Mutational analysis of a nanobody designed against a DUF4377 domain-containing protein

The target was a DUF4377 domain-containing protein from Bacteroidota.

Target sequence: MKTISNILLFAFFLFFASCKDSEGFLVQETNYIVASSKADCQGIGPQKCYLIKEKNTQDWQYLYSTIIGFKYEEGFEYEVLISEKEIENPPQDSSSIAYTLLKVISKIEKTSENLPN

Starting nanobody, numbered sequentially along the chain: EVQLLESGGGEVQPGGSLRLSCAASGFTFSTYIMSWYRQAPGKQREWVSVIATSGETNYAESVKGRFTISRDNAKNTLYLQMSSLRAEDTAVYYCTSLRLGDRFPGGADQYWGQGTLVTVKP

The two are predicted to dock like this:
Amino acid sequence: MKTISNILLFAFFLFFASCKDSEGFLVQETNYIVASSKADCQGIGPQKCYLIKEKNTQDWQYLYSTIIGFKYEEGFEYEVLISEKEIENPPQDSSSIAYTLLKVISKIEKTSENLPN
Amino acid sequence: EVQLLESGGGEVQPGGSLRLSCAASGFTFSTYIMSWYRQAPGKQREWVSVIATSGETNYAESVKGRFTISRDNAKNTLYLQMSSLRAEDTAVYYCTSLRLGDRFPGGADQYWGQGTLVTVKP
Repeated sequence: MKTISNILLFAFFLFFASCKDSEGFLVQETNYIVASSKADCQGIGPQKCYLIKEKNTQDWQYLYSTIIGFKYEEGFEYEVLISEKEIENPPQDSSSIAYTLLKVISKIEKTSENLPN
Repeated sequence: EVQLLESGGGEVQPGGSLRLSCAASGFTFSTYIMSWYRQAPGKQREWVSVIATSGETNYAESVKGRFTISRDNAKNTLYLQMSSLRAEDTAVYYCTSLRLGDRFPGGADQYWGQGTLVTVKP
């Protein structure tokens, strides 16, 4: 950290860049709005789904997967930052994307508008 | 291009039987959860049955014991064997496919067929 100059670090980054990448990288990080209530949905059997949308969109979408590390409370609308990472060889009948909470940006007690049903 | 093509619908007397088929193309059939839905005239679409990639099945209470869902992954085909048909089973039946954890939005990849009409005459 403190002992490496920018020039040396840049040269090593070029060599590390050509050597990197047997590792999994985050596929994408996305801000979502999570609705104040879940919805009934039908996967392999009846379940509850999160209702999510991107910040600048109008329509709620069903998310069948869990969000790792997310402590959801009904009655609150959230803005969250989520890591979406493709799972190599996902389990049968399970999500091929892992959704992980990176940050809760806001948590507001309110009833979300325009919910399906 | 994804296609789900239902067939096997028709007219039948109460107590009769029909077998619906759904031919799938344009995706890896064996990795999708497959379901049947139906929509009766003037009613909302309702779920009928599901078969998971593992072979696990589930049914709506209104059809349990009378309908059997199955799949043939070698033929990319979903089936619904319907027995003991009743007037209330009259509907357009839709084949659907679902793969969880697909790319946002929705976290799921879902396709629908055009439907096949089943009419149970009084």

All structures and binding outcomes reported here were computed, not measured.

1. G101S/F104Y altered the binder's CDR3, where G101 hydrogen-bonded through its backbone to target S96 and I97, and F104 lay against target Y32 and I52. With both mutations, affinity was predicted to fall. No reliable pose emerged to show which was responsible, and the starting design remained the baseline.

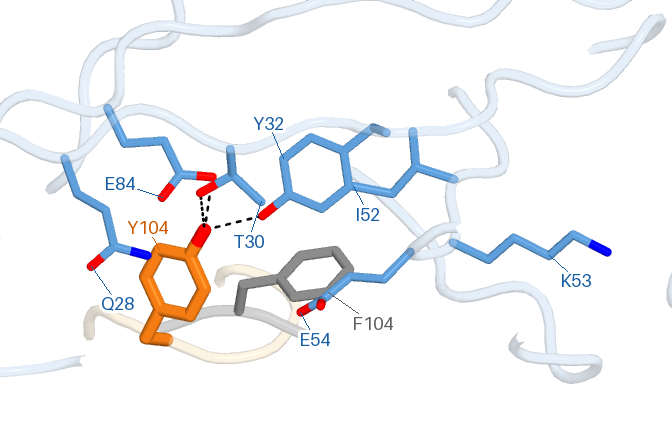
F104Y is shown near target Y32, I52 and E54, with the old side chain gray, the new one orange and target residues blue. The close-ups each come from a single predicted structure, whose polar contacts are dashed; only those that persist from model to model count as bonds in the text.

2. G101W/F104M replaced the same glycine beside target S96 and I97 and the same ring against target Y32 and I52. In this variant, the modelled interaction was weakened. The binder could not be placed with confidence, although a bulky tryptophan may have distorted the loop.

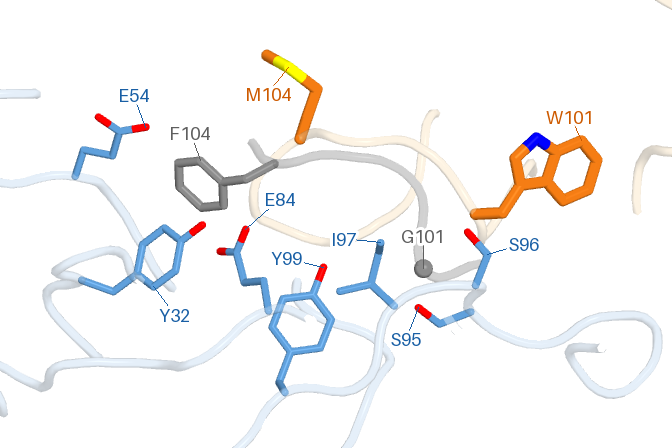
G101W/F104M is shown with target Y32, S96, I97 and Y99.

3. A52G/D102G removed a CDR2 methyl group resting on target I44 and a CDR3 carboxylate at the edge of target S96, I97 and Y99. Binding was expected to be comparable, and the baseline was kept. Both glycines made only light contact, and binder S54 and G101 lost backbone hydrogen bonds to target D93 and S96, respectively. Neither removed side chain appeared essential.

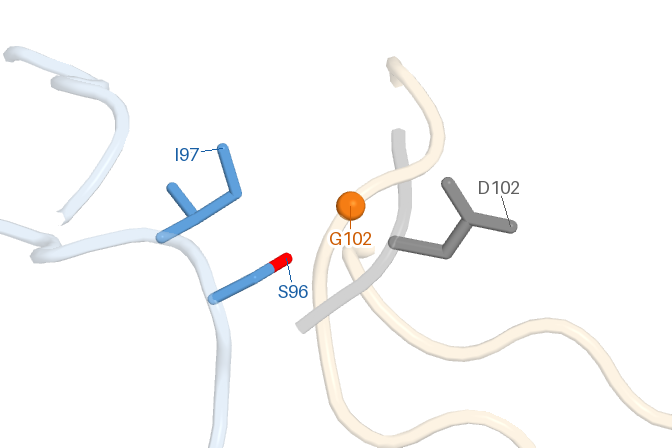
D102G is shown with target S96 and I97.

4. V50I/N58L changed CDR2, where V50 packed against target I44 and N58 grazed target I44, G45 and P46. Its predicted effect was to weaken binding greatly. No dependable pose was obtained, so crowding around target I44 was only a possible explanation.

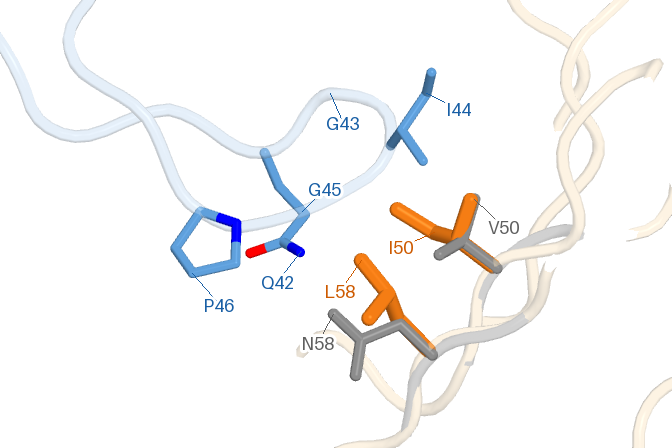
V50I/N58L is laid onto the earlier design's pose beside target Q42 through P46.

5. A52G/T53S/L100I/Q110E spanned CDR2 and CDR3. Binder A52 touched target I44, T53 packed against and hydrogen-bonded to target D93, L100 contacted target Y64 and the S96 backbone, and Q110 had no lasting contact. Predicted affinity went up, and this variant became the baseline. Binder S53 bonded to target Q92 and D93, S54 switched from target D93 to Q92, and I100 lay against target Y64, D93, S94 and S95. A closer fit to this target loop may have helped, but no single mutation could be credited.

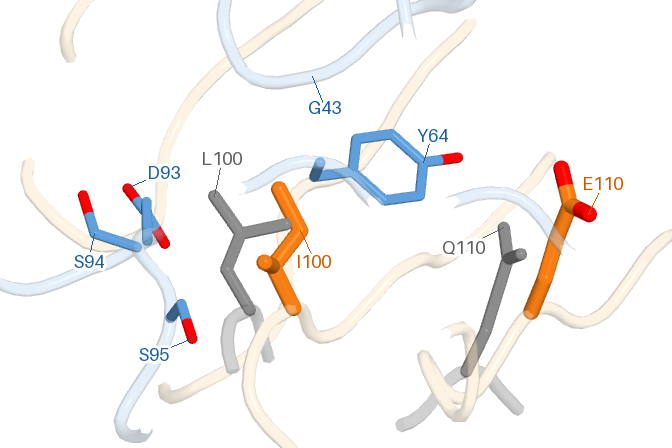
L100I/Q110E is shown with target Y64, D93, S94 and S95.

6. A108L enlarged a CDR3 residue that only brushed target Y64 in the new baseline. The variant was predicted to bind about equally well and was not retained. The leucine found no stable partner, suggesting that its extra hydrophobic surface went unused.

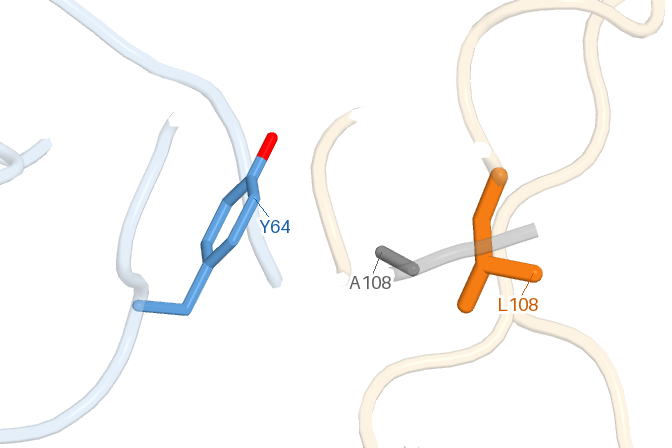
A108L is shown with target Y64.

7. N58L/I100F replaced a CDR2 amide, now hydrogen-bonded to the backbone of target I44, and the CDR3 isoleucine against target Y64 and D93 through S95. With this pair, affinity was expected to fall. Binder F100 kept the same partners, but L58 made no steady contact, and binder E56 came close to the like-charged target D93. The lost hydrogen bond and the repulsion were both plausible causes.

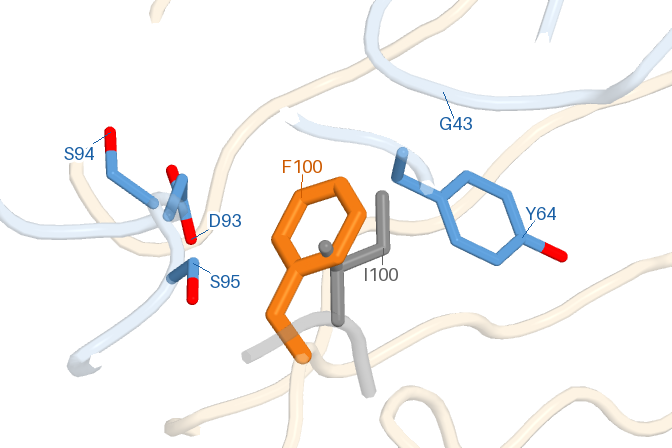
I100F is shown with target Y64, D93, S94 and S95.

8. I33V/G52H/L98F/G101S involved all three CDRs. Binder I33 rested on target D93, G52 skimmed target I44 and D93, L98 lay against target Y64, and the G101 backbone bonded to target S96. In this variant, the computed interaction was greatly weakened. Added bulk at binder positions 52 and 98 may have obstructed the fit, but there was no reliable pose to confirm this.

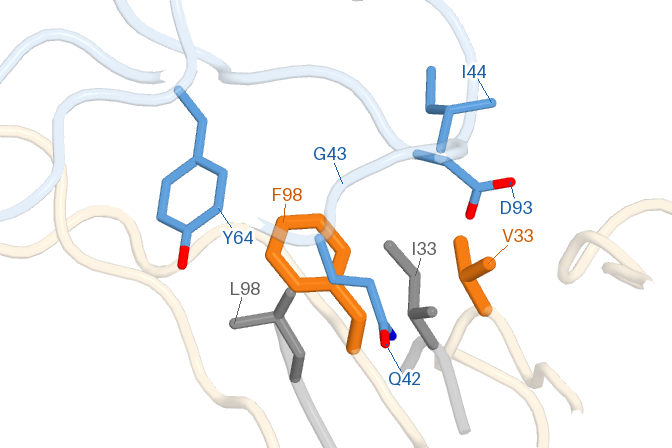
I33V/L98F is shown with target I44, Y64 and D93.

9. N58T/I100L/P105H/G106W changed the CDR2 asparagine bonded to target I44, the CDR3 isoleucine against target Y64 and D93 through S95, and two CDR3 residues lightly touching target Q61. Binding was predicted to be poorer. Binder W106 gained contacts with target Y32, I52, K53 and Y99, but T58 lacked the hydrogen bond, V50 came away from target I44, and L100 missed target D93. These losses may have outweighed the tryptophan's new packing.

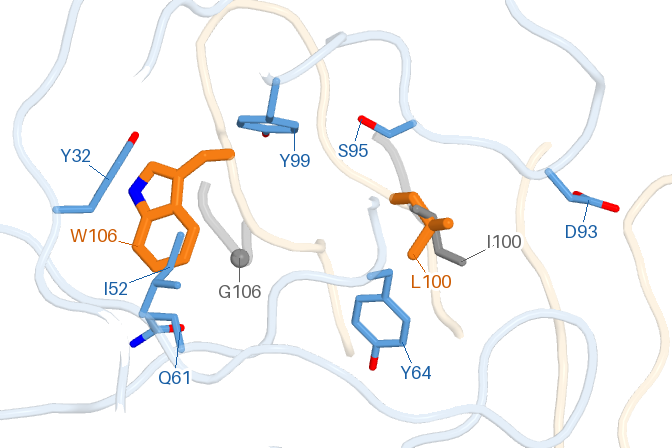
I100L/G106W is shown with target Y32, I52, Y64 and Y99.

10. E56V/D102G removed two acidic side chains, one in CDR2 grazing target I44 and one in CDR3 without a steady partner. Its modelled effect was to strengthen binding, and it became the baseline. Both new residues made only light contact, while binder R103 settled against target I97, and binder S53 and S54 lost their bonds to target Q92. Shedding negative charge may have eased repulsion from acidic target residues such as D93.

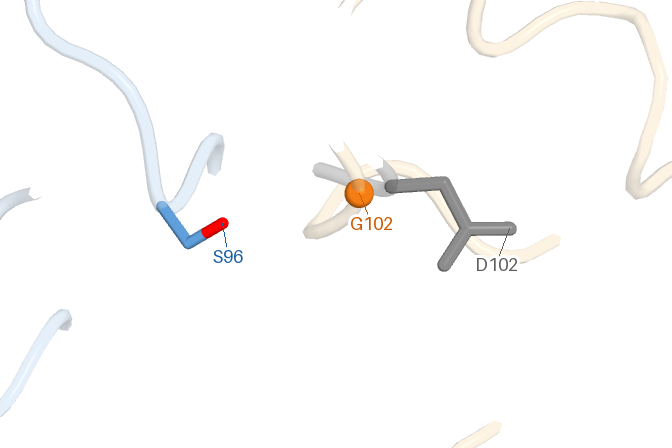
D102G is shown with target S96.

11. F104Y added a hydroxyl to the CDR3 ring seated among target Y32, I52, Q61, L63 and Y99. Computed affinity went down. The tyrosine left that patch, lying against target Y64 and pairing its backbone with that of target Y62. The largely hydrophobic site may have had no room for the longer, polar-tipped ring.

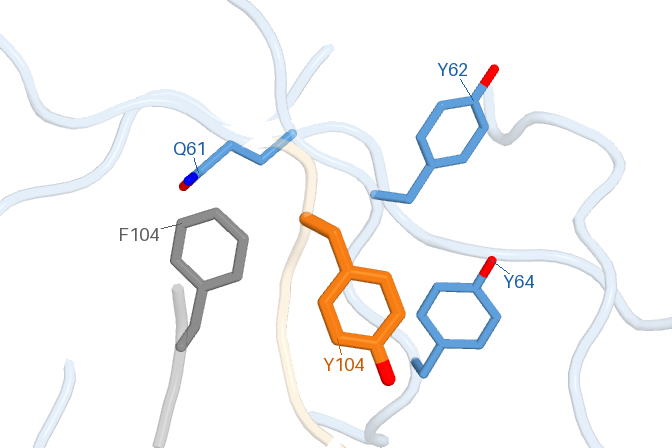
F104Y is shown with target Q61, Y62 and Y64, with the old binder laid onto the new pose.

12. S53T restored the original CDR2 threonine in place of a serine hydrogen-bonded to target D93. The variant was predicted to bind worse. Threonine kept those bonds and added packing against D93, while CDR3 contacts rearranged and binder G101 lost a bond to target S96. The local contacts did not explain the preference for serine.

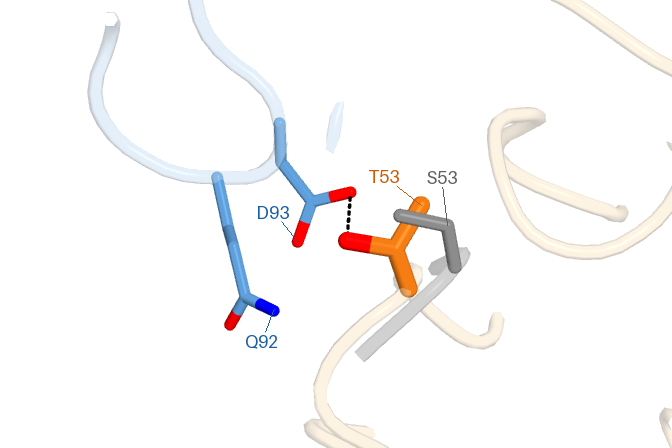
S53T is shown with target Q92 and D93.

13. V50I/G101Y enlarged the CDR2 valine on target I44 and the CDR3 glycine whose backbone bonded to target S96. With both mutations, affinity was predicted to fall sharply. Binder Y101 kept the backbone bonds, whereas I50 lay against target Q42 instead of I44. Together with variant 4, this suggested that isoleucine fitted poorly at position 50, although it was never tested alone.

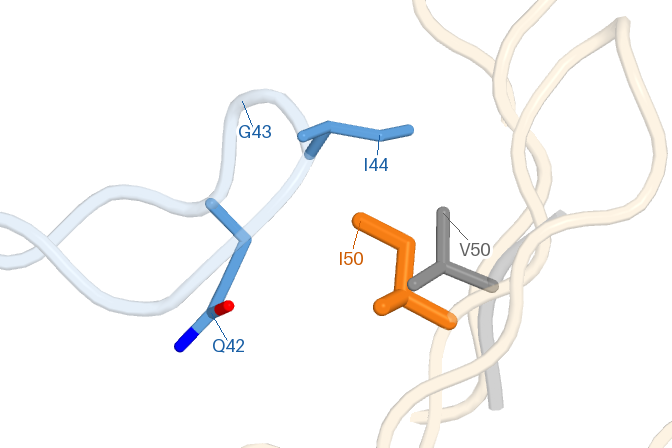
V50I is shown with target Q42, G43 and I44.

14. S54Y/N58L/L98E/I100S altered CDR2 and CDR3. Binder S54 brushed target Q92 and D93, N58 bonded to the target I44 backbone, and L98 and I100 both rested on target Y64. In this variant, the predicted interaction was severely weakened, and no trustworthy pose was found. Putting a charged and a small polar residue beside target Y64 probably removed hydrophobic packing, and leucine could not supply the asparagine's hydrogen bond.

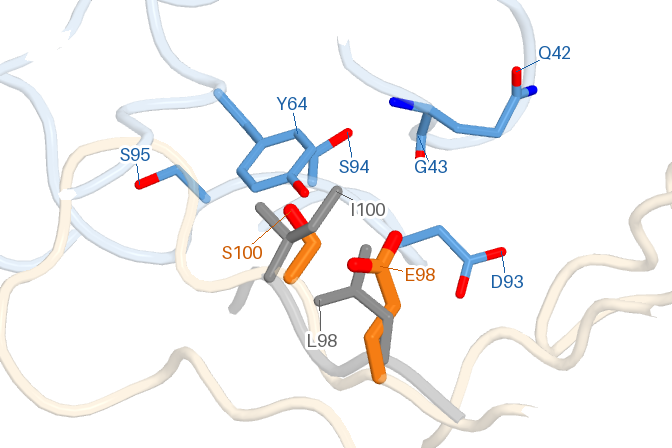
L98E/I100S is laid onto the earlier design's pose beside target Y64, D93, S94 and S95.

15. G101S gave a small side chain to the CDR3 glycine bonded to target S96. Binding was expected to be comparable, and the baseline stood. Serine preserved the bonds, presumably because they required only its backbone. This tolerance pointed toward the accompanying mutations as the cause of the losses in variants 1 and 8, though those had different baselines.

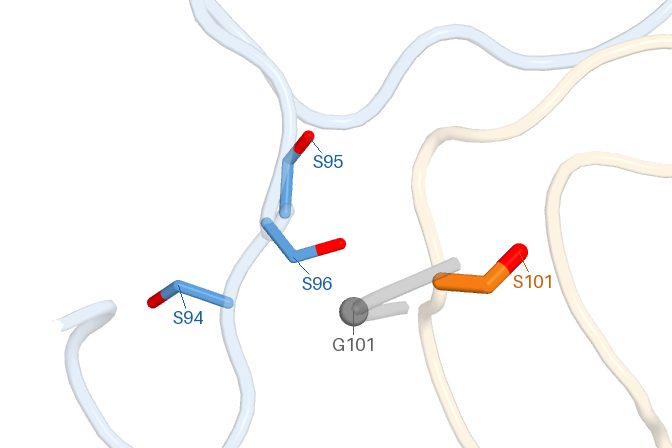
G101S is shown with target S94, S95 and S96.

16. G52S/F104D replaced the CDR2 glycine near target I44 and D93 and the CDR3 ring among target Y32, I52, Q61, L63 and Y99. Its computed effect was to weaken binding greatly. Binder S52 pressed against target I44, while D104 touched target L63 and hydrogen-bonded to target Y64, S65 and Y99. The new bonds may not have repaid the cost of stripping water from a carboxylate, although G52S could also have contributed.

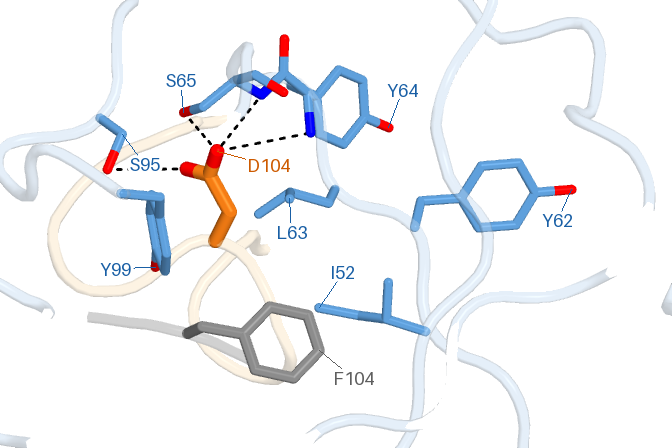
F104D is shown with target L63, Y64, S65 and Y99.

17. F104S put a small, neutral side chain in place of the same ring on target Y32, I52, Q61, L63 and Y99. Predicted affinity went up, and the mutation was retained. The pose shifted: binder S104 paired its backbone with that of target Y62, and binder R103 occupied much of the vacated patch, forming a salt bridge with target E54. Binder T31 gained contact with target S96, while I33, I100 and G101 lost contacts with target D93, Y64 and S96, respectively. Removing the ring apparently allowed a better overall arrangement.

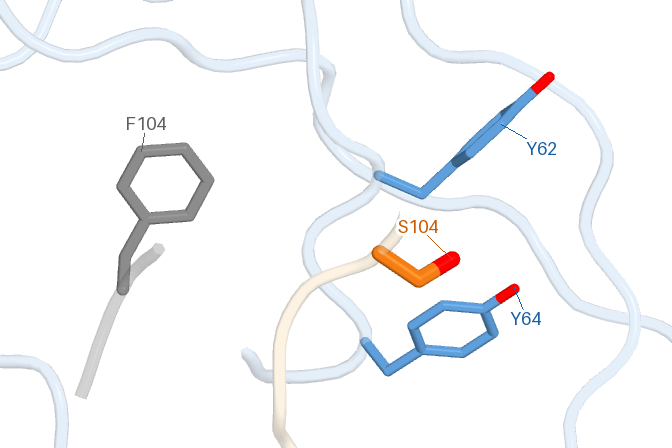
F104S is shown with target Y62 and Y64, with the old binder laid onto the new pose.

The best design was variant 17, which carried A52G/T53S/E56V/L100I/D102G/F104S/Q110E. It was predicted to bind far better than the starting nanobody, and its interface was modelled with confidence.

Final sequence: EVQLLESGGGEVQPGGSLRLSCAASGFTFSTYIMSWYRQAPGKQREWVSVIGSSGVTNYAESVKGRFTISRDNAKNTLYLQMSSLRAEDTAVYYCTSLRIGGRSPGGADEYWGQGTLVTVKP

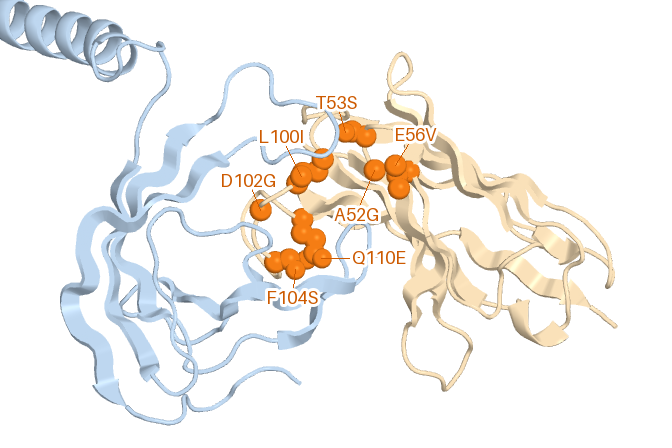
The final complex is shown with the target pale blue, the binder pale orange and side chains that differ from the start as orange spheres.

Overall, the predictions favored a binder that engaged three regions of the target. Around target Q42 through I44, they favored hydrophobic packing from binder I33, V50, V56 and framework W47, with N58 bonding to the target backbone. Along the target loop from P90 to S96, they favored small hydroxyl residues at binder positions 53 and 54 to bond to target D93, supported by packing from binder T31 and I100. Beside that loop, binder R99 formed a salt bridge with target E86. Across target Y32, I52, E54 and Q61 through Y64, they favored leucine at binder position 98, arginine at 103 for both packing and charge pairing, and glycine at 102 and serine at 104, whose backbones paired with the target's.

The predictions disfavored threonine at binder position 53 and tyrosine at 104, and gave no reward for leucine at 108. With less certainty, because the mutations came in combinations, they also disfavored enlarging binder V50, replacing N58 or L98, adding large side chains at 52 or 101, and placing acidic residues at 56, 102 or 104.